The target is RNA 2',3'-cyclic phosphodiesterase from a Betaproteobacteria bacterium. Its binding site spans several strands and their neighboring loops, mixing aromatic and polar side chains with numerous arginines.

Target sequence: MCPDASARAGMRSADAEPRLRAFFALWPPEAVRSELLGWAQACRASTEGRLVRRENLHATLAFLGEIDRGRLPELAVLAQEIVAERFELVLDRVGYWPHNRIVYATAESMPAPLSALAGALALRLAGAGFRIEERPYFAHVTLLRAARRAPAGVRVASLLWQVDTLALVQSVRSGGRLVYQPLERWTLAD

The starting design is a helical minibinder of 89 residues: MSEEEKIIEELHEDMLDDLDEMGYDVSKKTLKRVFKSFAKKAEKEGVLHLLESEEFYEFVISYKLDVNPESIKRIFKRFLERYLEEKKR

Structure prediction before any mutation:
Amino acid sequence: MCPDASARAGMRSADAEPRLRAFFALWPPEAVRSELLGWAQACRASTEGRLVRRENLHATLAFLGEIDRGRLPELAVLAQEIVAERFELVLDRVGYWPHNRIVYATAESMPAPLSALAGALALRLAGAGFRIEERPYFAHVTLLRAARRAPAGVRVASLLWQVDTLALVQSVRSGGRLVYQPLERWTLAD
Amino acid sequence: MSEEEKIIEELHEDMLDDLDEMGYDVSKKTLKRVFKSFAKKAEKEGVLHLLESEEFYEFVISYKLDVNPESIKRIFKRFLERYLEEKKR
């Protein structure tokens, strides 16, 4: 995989902070983002939820939490060493978590290559001393936040996501808003 | 709002975001209340002592979070340590 140099060019001088909040994510292409936004809009009336911004749509692959900025080169090496081919992910369900009030997209069946990628990444991160969640991987894309109720009367067609991009993402709070900034991106093999 | 309360509010929101990214469905109101209570206790007793206490264990059980106990302990450790660091500034 090759890093996307354009993601690095977006870093600010304030990124000199010694620690940052980060995670690895599957980064959807624009066509998939457009369809996910359509799903979110279809759910909005019945849930009264707030749309997740188009640029924030993603599926977390491995959550790192707060890490030392000095470890970013190590994370980039770990990601580059993963041998993974692109694969299909079919999103075909909308769920609702009543306690944190989010509406999300997910798949009834997780493709074996996705589970393998998540496992390989988790193993390498754990071997390098990062603390990784030990429960089975569950892929989801947050569509709406602050939803007052579960979506009703909404049927979604299957959405094919040709997964081809892994990203290392920084979570930044700016002016009270959560902003996800890709730090580096890797294209999965053909 | 006091400086303490501003720190607690910011950290609690970051805790929720982290739990959301890990796929946990956790009540915002309950988590804020618990975090605020434990932040004050951590000032007096230290973070590790608090996390090993019966009180922490009983809180985890009583609010019935569907979160791996080791994961919730790790999250509380990190954010309580951040609270103490921020308060020293």

All structures and outcomes described here are computed predictions, and none has been checked by experiment. Every substitution is in the binder, and each trial modifies the best design so far.

## Trial 1

Problem: How does p.Met22Leu, at the end of helix 1, fare?

Solution: It ranks lower and is dropped. Met22 rests against target Phe63 and makes a backbone hydrogen bond to target Arg135. Leucine is also hydrophobic, though shorter and branched. The variant has no reliable pose, so contacts cannot explain the decline.

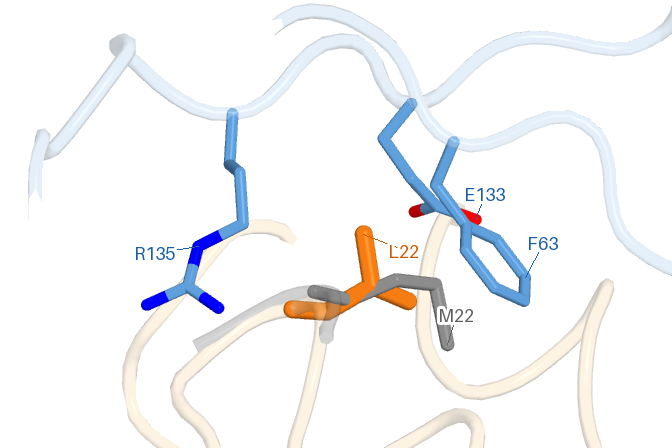
Substitution p.Met22Leu, with the old side chain gray, the new one orange, and target Phe63, Glu133 and Arg135 blue. Throughout, dashed lines are the polar contacts of just the one model drawn; the text counts only contacts that most of the models share.

## Trial 2

Problem: What follows from combining p.Glu21Trp in helix 1, p.Asp25Phe in the following loop and p.Arg74Asp in helix 5?

Solution: The variant scores below the start and cannot be placed with confidence. Binder Glu21 ordinarily hydrogen-bonds to target His58, Thr60 and Tyr180, and binder Asp25 to the backbone of target His99 and Asn100. Large aromatics may disrupt both networks, but no substitution is isolated.

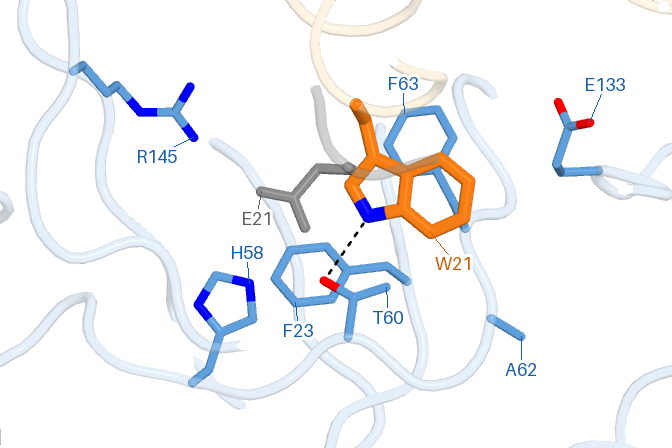
Substitution p.Glu21Trp among target Phe23, His58, Thr60 and Phe63.

## Trial 3

Problem: What does p.Asp17His do in helix 1?

Solution: The design is predicted to bind far better, and His17 is kept. Aspartate forms a salt bridge with target Arg173 and touches Leu178. Histidine retains the Leu178 contact, lies against target Arg145, and hydrogen-bonds to both Arg145 and Tyr180. Its ring probably suits this spot by combining packing with polar bonding. Binder Lys28 also gains a backbone-to-backbone hydrogen bond with target His99.

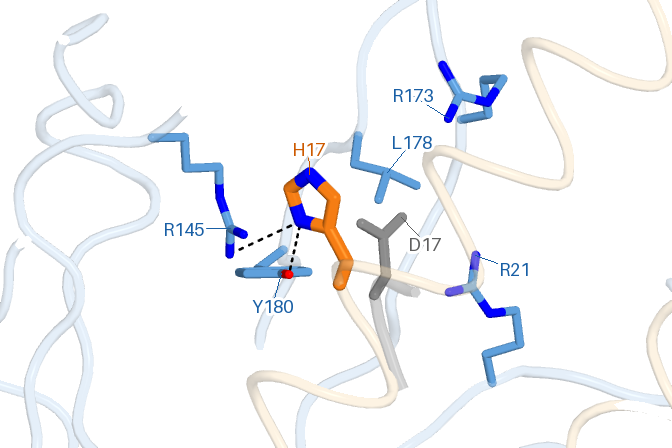
Substitution p.Asp17His with target Arg145, Arg173, Leu178 and Tyr180.

## Trial 4

Problem: How do p.Glu13Leu and p.Glu21Ala, both in helix 1, affect the design?

Solution: Together they rank far lower, leaving no dependable pose. They remove the carboxylates that link binder Glu13 to target Arg173 and binder Glu21 to target His58, Thr60 and Tyr180. Either loss could matter.

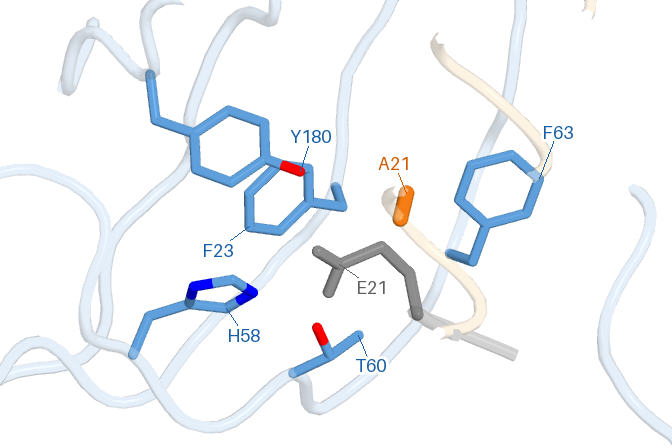
Substitution p.Glu21Ala with target His58, Thr60 and Tyr180.

## Trial 5

Problem: What happens with p.Glu21Tyr alone?

Solution: Predicted binding is far worse, and placement is uncertain. Besides making hydrogen bonds, binder Glu21 nestles against target Phe23 and Phe63. Tyrosine could suit such aromatic neighbors chemically, but may be too long for the space.

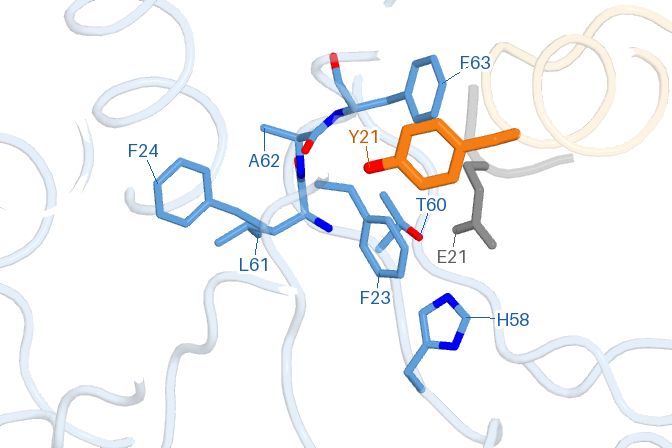
Substitution p.Glu21Tyr, overlaid on the earlier design's pose, near target Phe23, His58, Thr60 and Phe63.

## Trial 6

Problem: How does p.Glu21His compare with the best design so far?

Solution: It ranks higher and is carried forward. His21 preserves the hydrogen bonds to target Thr60 and Tyr180, gives up the one to His58, and packs against all three as well as Phe23 and Phe63. A compact polar ring apparently fits where tyrosine does not. Elsewhere, binder Asp14 stops packing against target Arg21.

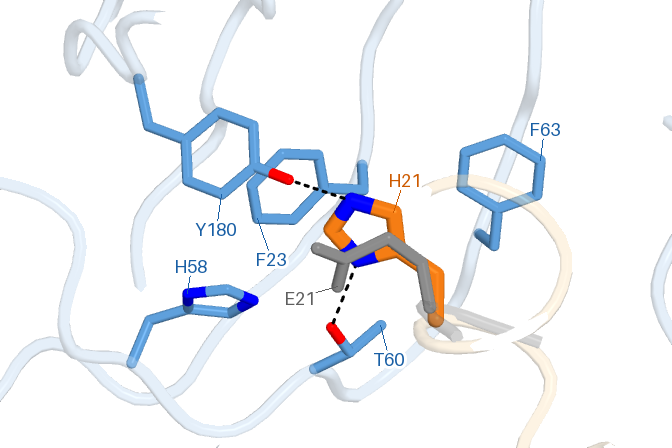
Substitution p.Glu21His among target Phe23, His58, Thr60, Phe63 and Tyr180.

## Trial 7

Problem: What results from p.His17Asp together with the loop substitutions p.Asp25Pro and p.Val26Phe?

Solution: The trio scores far below the best design so far, without a trustworthy pose. It undoes the favorable His17 and removes the Asp25 side chain that bonds to the target backbone. It may also disturb the backbone hydrogen bond between binder Val26 and target Asn100. These effects cannot be separated.

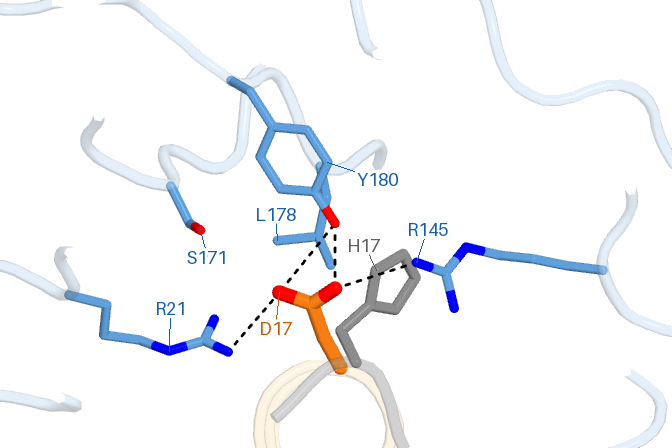
Substitution p.His17Asp near target Arg145, Leu178 and Tyr180.

## Trial 8

Problem: How does the design respond to p.Asp20Lys in helix 1, p.Asp25Pro in the loop and p.Ser71Leu in helix 5?

Solution: It is predicted to bind far worse, and no clear arrangement emerges. Binder Asp20 normally pairs with target Arg145 and hydrogen-bonds to His140 and Thr142, so lysine might be repelled there. However, the hydrogen-bonding groups of binder Asp25 and Ser71, the latter a partner of target Glu133, disappear too.

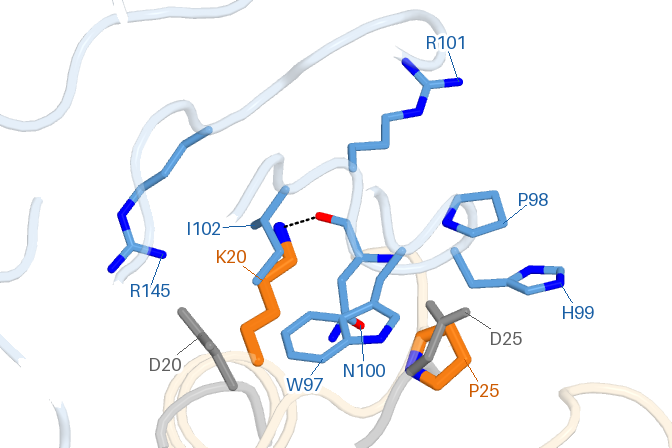
Substitutions p.Asp20Lys and p.Asp25Pro with target Trp97, His99, Asn100, Ile102 and Arg145.

## Trial 9

Problem: What is the effect of p.Asp25Gln?

Solution: This variant ranks far lower. Gln25 touches target Trp97 and Asn100 but lacks aspartate's hydrogen bonds to the backbone of His99 and Asn100. Backbone hydrogen bonds from binder Asp20 to target His140 and binder Tyr24 to target Asn100 also vanish, although binder Asp14 gains a salt bridge with target Arg21. The longer, neutral side chain seems poorly matched to this target loop.

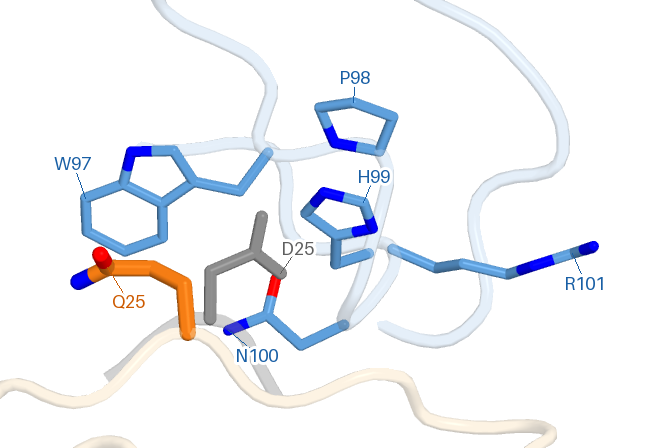
Substitution p.Asp25Gln beside target Trp97, His99 and Asn100.

## Trial 10

Problem: What comes of pairing p.Asp25Glu with p.Arg78Lys in helix 5?

Solution: The pair scores far below the best design so far, and its pose is unresolved. Both charges are preserved, which suggests that geometry matters, either where binder Asp25 meets the target backbone or where binder Arg78 forms a salt bridge with target Glu66.

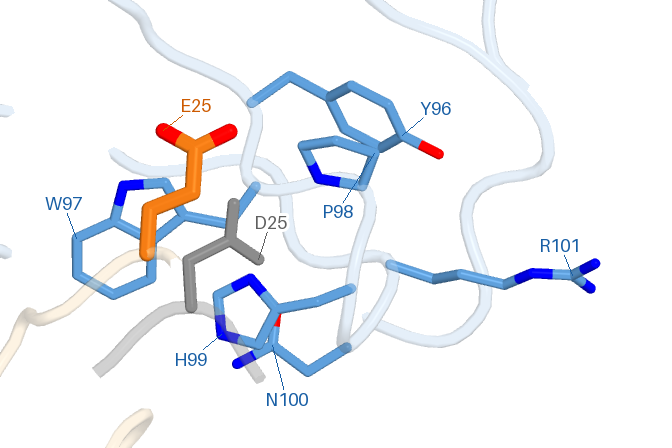
Substitution p.Asp25Glu near target Trp97, Pro98, His99 and Asn100.

## Trial 11

Problem: How do p.Glu10Asp and p.His17Arg in helix 1 fare alongside p.Tyr24Phe in the loop?

Solution: Modelled binding is far worse, with no credible placement. Shortening binder Glu10 may strain its salt bridge to target Arg173, arginine at binder position 17 would bring positive charge near target Arg145, and phenylalanine lacks the hydroxyl that bonds to target Glu133. Any of these might contribute.

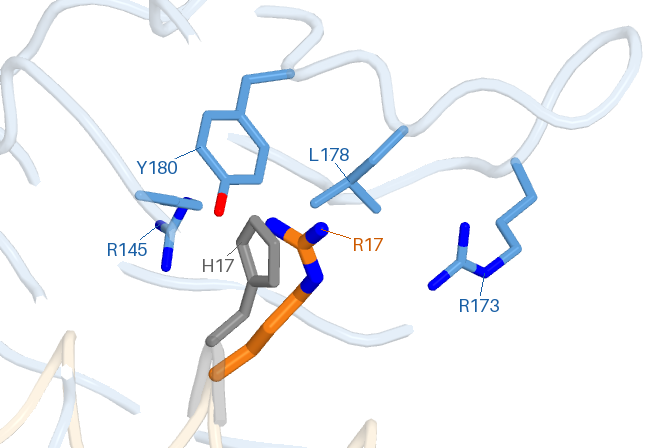
Substitution p.His17Arg with target Arg145, Arg173, Leu178 and Tyr180.

## Trial 12

Problem: What do p.Asp14Glu in helix 1 and p.Arg74Trp in helix 5 do together?

Solution: They score above the best design so far, and both stay. Binder Asp14 forms a salt bridge only with target Arg173, whereas the longer Glu14 also bridges to Arg21 and touches Leu178. Binder Arg74 sits against the like-charged target Arg131; Trp74 keeps that contact without the charge and spreads over target Phe63, Leu64 and Gly65. Binder Ser71 adds a hydrogen bond to target Arg131. Longer reach, reduced repulsion and broader packing may all help.

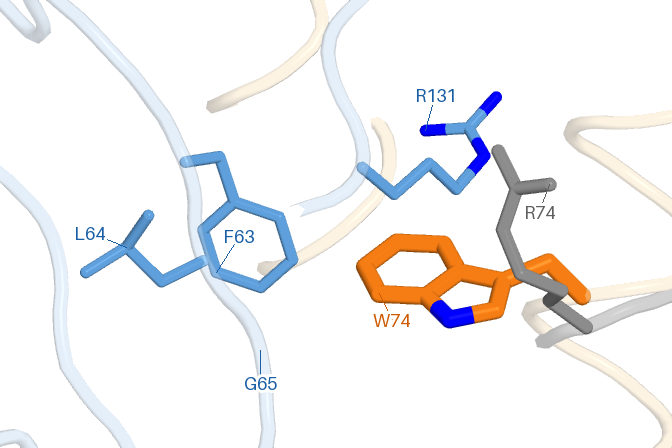
Substitution p.Arg74Trp with target Phe63, Leu64, Gly65 and Arg131.

## Trial 13

Problem: How does p.Asp25Glu fare by itself?

Solution: It ranks far lower. Glu25 contacts target Trp97, His99 and Asn100 and still bonds to the His99 backbone, but loses the bond to the Asn100 backbone. With charge unchanged, the extra methylene is the likely difficulty, consistent with the glutamine result.

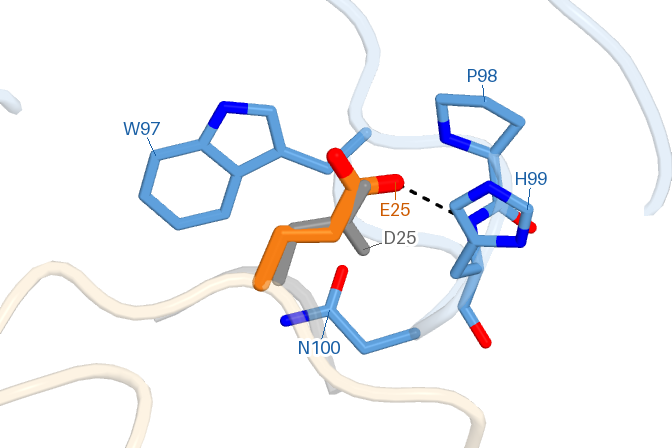
Substitution p.Asp25Glu beside target Trp97, Pro98, His99 and Asn100.

## Trial 14

Problem: What does the loop substitution p.Val26Glu bring?

Solution: The variant is predicted to bind far worse and has no well-defined pose. Val26 bonds to target Asn100 through backbone atoms that glutamate also has, so this contact does not explain the result. A charged side chain might unsettle the binder's loop.

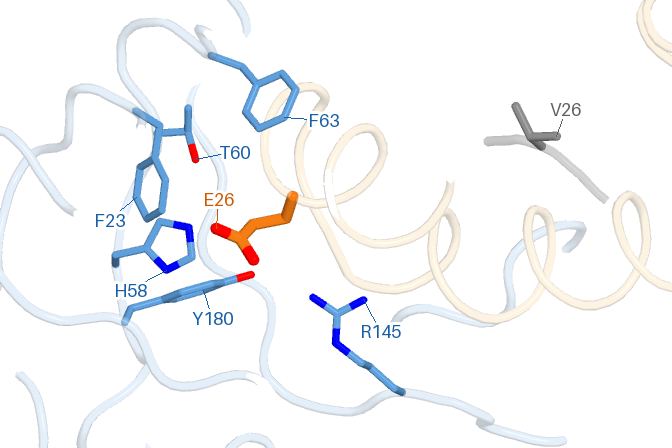
Substitution p.Val26Glu, overlaid on the earlier design's pose, with target Phe23, His58, Phe63 and Arg145.

## Trial 15

Problem: Where does p.Glu10Lys combined with p.Tyr24Phe rank?

Solution: It ranks lower. Lys10 retains the packing and backbone hydrogen bond with target Arg173, but brings a like charge. Phe24 still lies against target Glu133 and Arg135, yet loses the hydrogen bond to Glu133. Binder Met22 also loses contact with that glutamate, while binder Phe79 gains contact with target Arg21. The charge reversal, the missing hydroxyl or both could be responsible.

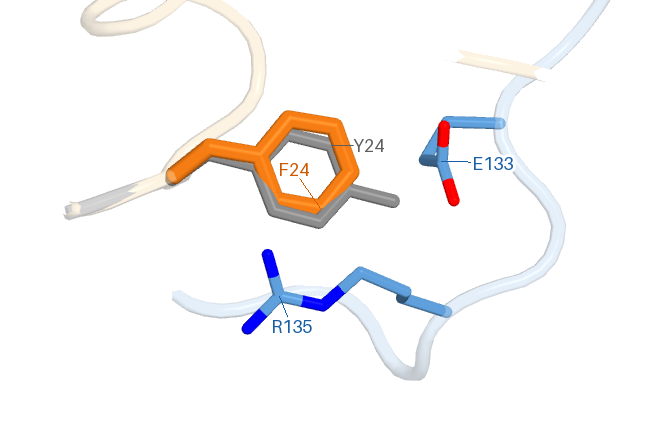
Substitution p.Tyr24Phe with target Glu133 and Arg135.

## Trial 16

Problem: What happens when p.Glu14Asp joins p.Ser71Ala and p.Phe79Ser, both in helix 5?

Solution: The ranking is about the same, and none is adopted. Asp14 keeps the salt bridge to target Arg173 but not to Arg21. Ala71 forfeits hydrogen bonds to target Arg131 and Glu133, and Ser79 loses a glancing contact with target Arg21, against which binder Arg82 now packs. The lost interactions appear dispensable, unless opposing effects cancel.

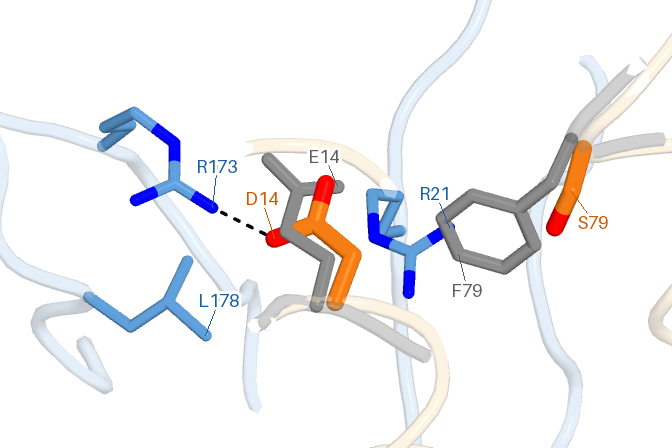
Substitutions p.Glu14Asp and p.Phe79Ser with target Arg21, Arg173 and Leu178.

## Trial 17

Problem: How does p.Asp18Glu in helix 1 affect the prediction?

Solution: The variant scores far below the best design so far and cannot be positioned reliably. Asp18 forms a salt bridge with target Arg21 while resting against Phe63. That arrangement may leave no room for a longer acid.

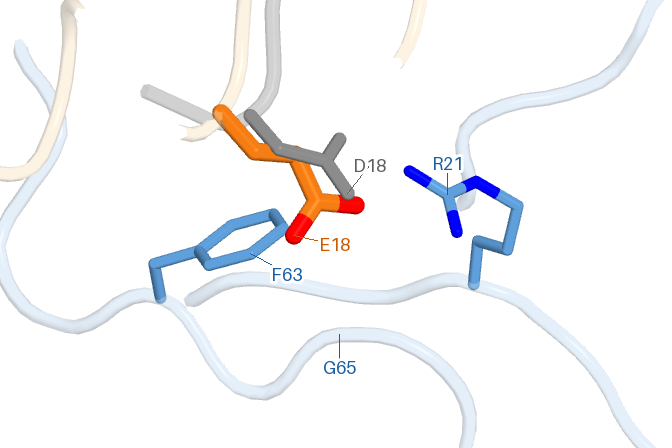
Substitution p.Asp18Glu, overlaid on the earlier design's pose, near target Arg21, Phe63 and Gly65.

## Trial 18

Problem: What results from p.Met22Leu, the loop substitution p.Asp66Asn and p.Ser71Met?

Solution: The combination is predicted to bind better, and all three are kept. Leu22, like methionine, contacts target Phe63 and Glu133. Asn66 makes a backbone hydrogen bond to target Arg135, which aspartate only grazes, while binder Gly23 loses its own. Met71 trades serine's hydrogen bonds for packing across target Phe63, Arg131, Ile132 and Glu133. Binder Glu13 and Ile75 gain contacts with target Leu178 and Phe63, respectively, and binder His17 regains its hydrogen bond to target Tyr180.

Broader nonpolar contact plausibly helps, but no single substitution can be credited. Because p.Met22Leu alone ranks lower in the starting design, it may merely be tolerated here.

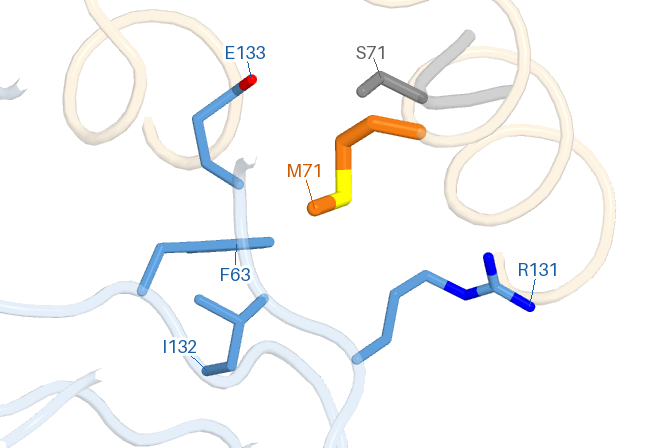
Substitution p.Ser71Met with target Phe63, Arg131, Ile132 and Glu133.

## What the predictions favor

The design from trial 18 is the best overall, ranking far higher than the start, with a confidently predicted interface. It carries p.Asp14Glu, p.Asp17His, p.Glu21His, p.Met22Leu, p.Asp66Asn, p.Ser71Met and p.Arg74Trp.

Final sequence: MSEEEKIIEELHEEMLHDLDHLGYDVSKKTLKRVFKSFAKKAEKEGVLHLLESEEFYEFVISYKLNVNPEMIKWIFKRFLERYLEEKKR

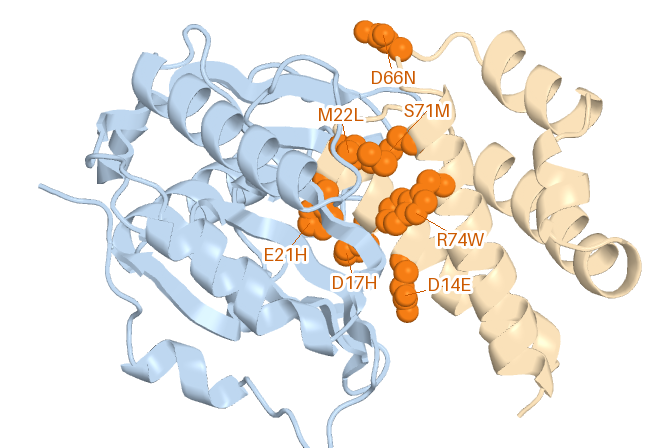
The final complex, with the target pale blue, the binder pale orange and side chains that differ from the start as orange spheres.

The predictions favor compact polar rings on helix 1: binder His17 against target Arg145 and Tyr180, and binder His21 among target Phe23, Thr60, Phe63 and Tyr180. Each is supported by a single substitution. Around them, acids at binder positions 10, 13, 14, 18 and 20 pair with target Arg21, Arg145 and Arg173. Position 18 prefers aspartate, whereas position 14 seems to accept either acid.

In the following loop, binder Asp25 appears to have the length needed to bond to the backbone of target His99 and Asn100, and its binder neighbors Tyr24 and Val26 are worth retaining. On helix 5, the favored designs place large nonpolar side chains, Met71 and Trp74, over target Phe63 and Arg131, though that evidence comes from combined substitutions. Binder Arg78 and Arg82 pair with target Glu66.

The predictions disfavor lengthening binder Asp18 or Asp25, placing tyrosine at position 21 and placing glutamate at position 26. Less directly, they argue against adding positive charge opposite the target's arginines.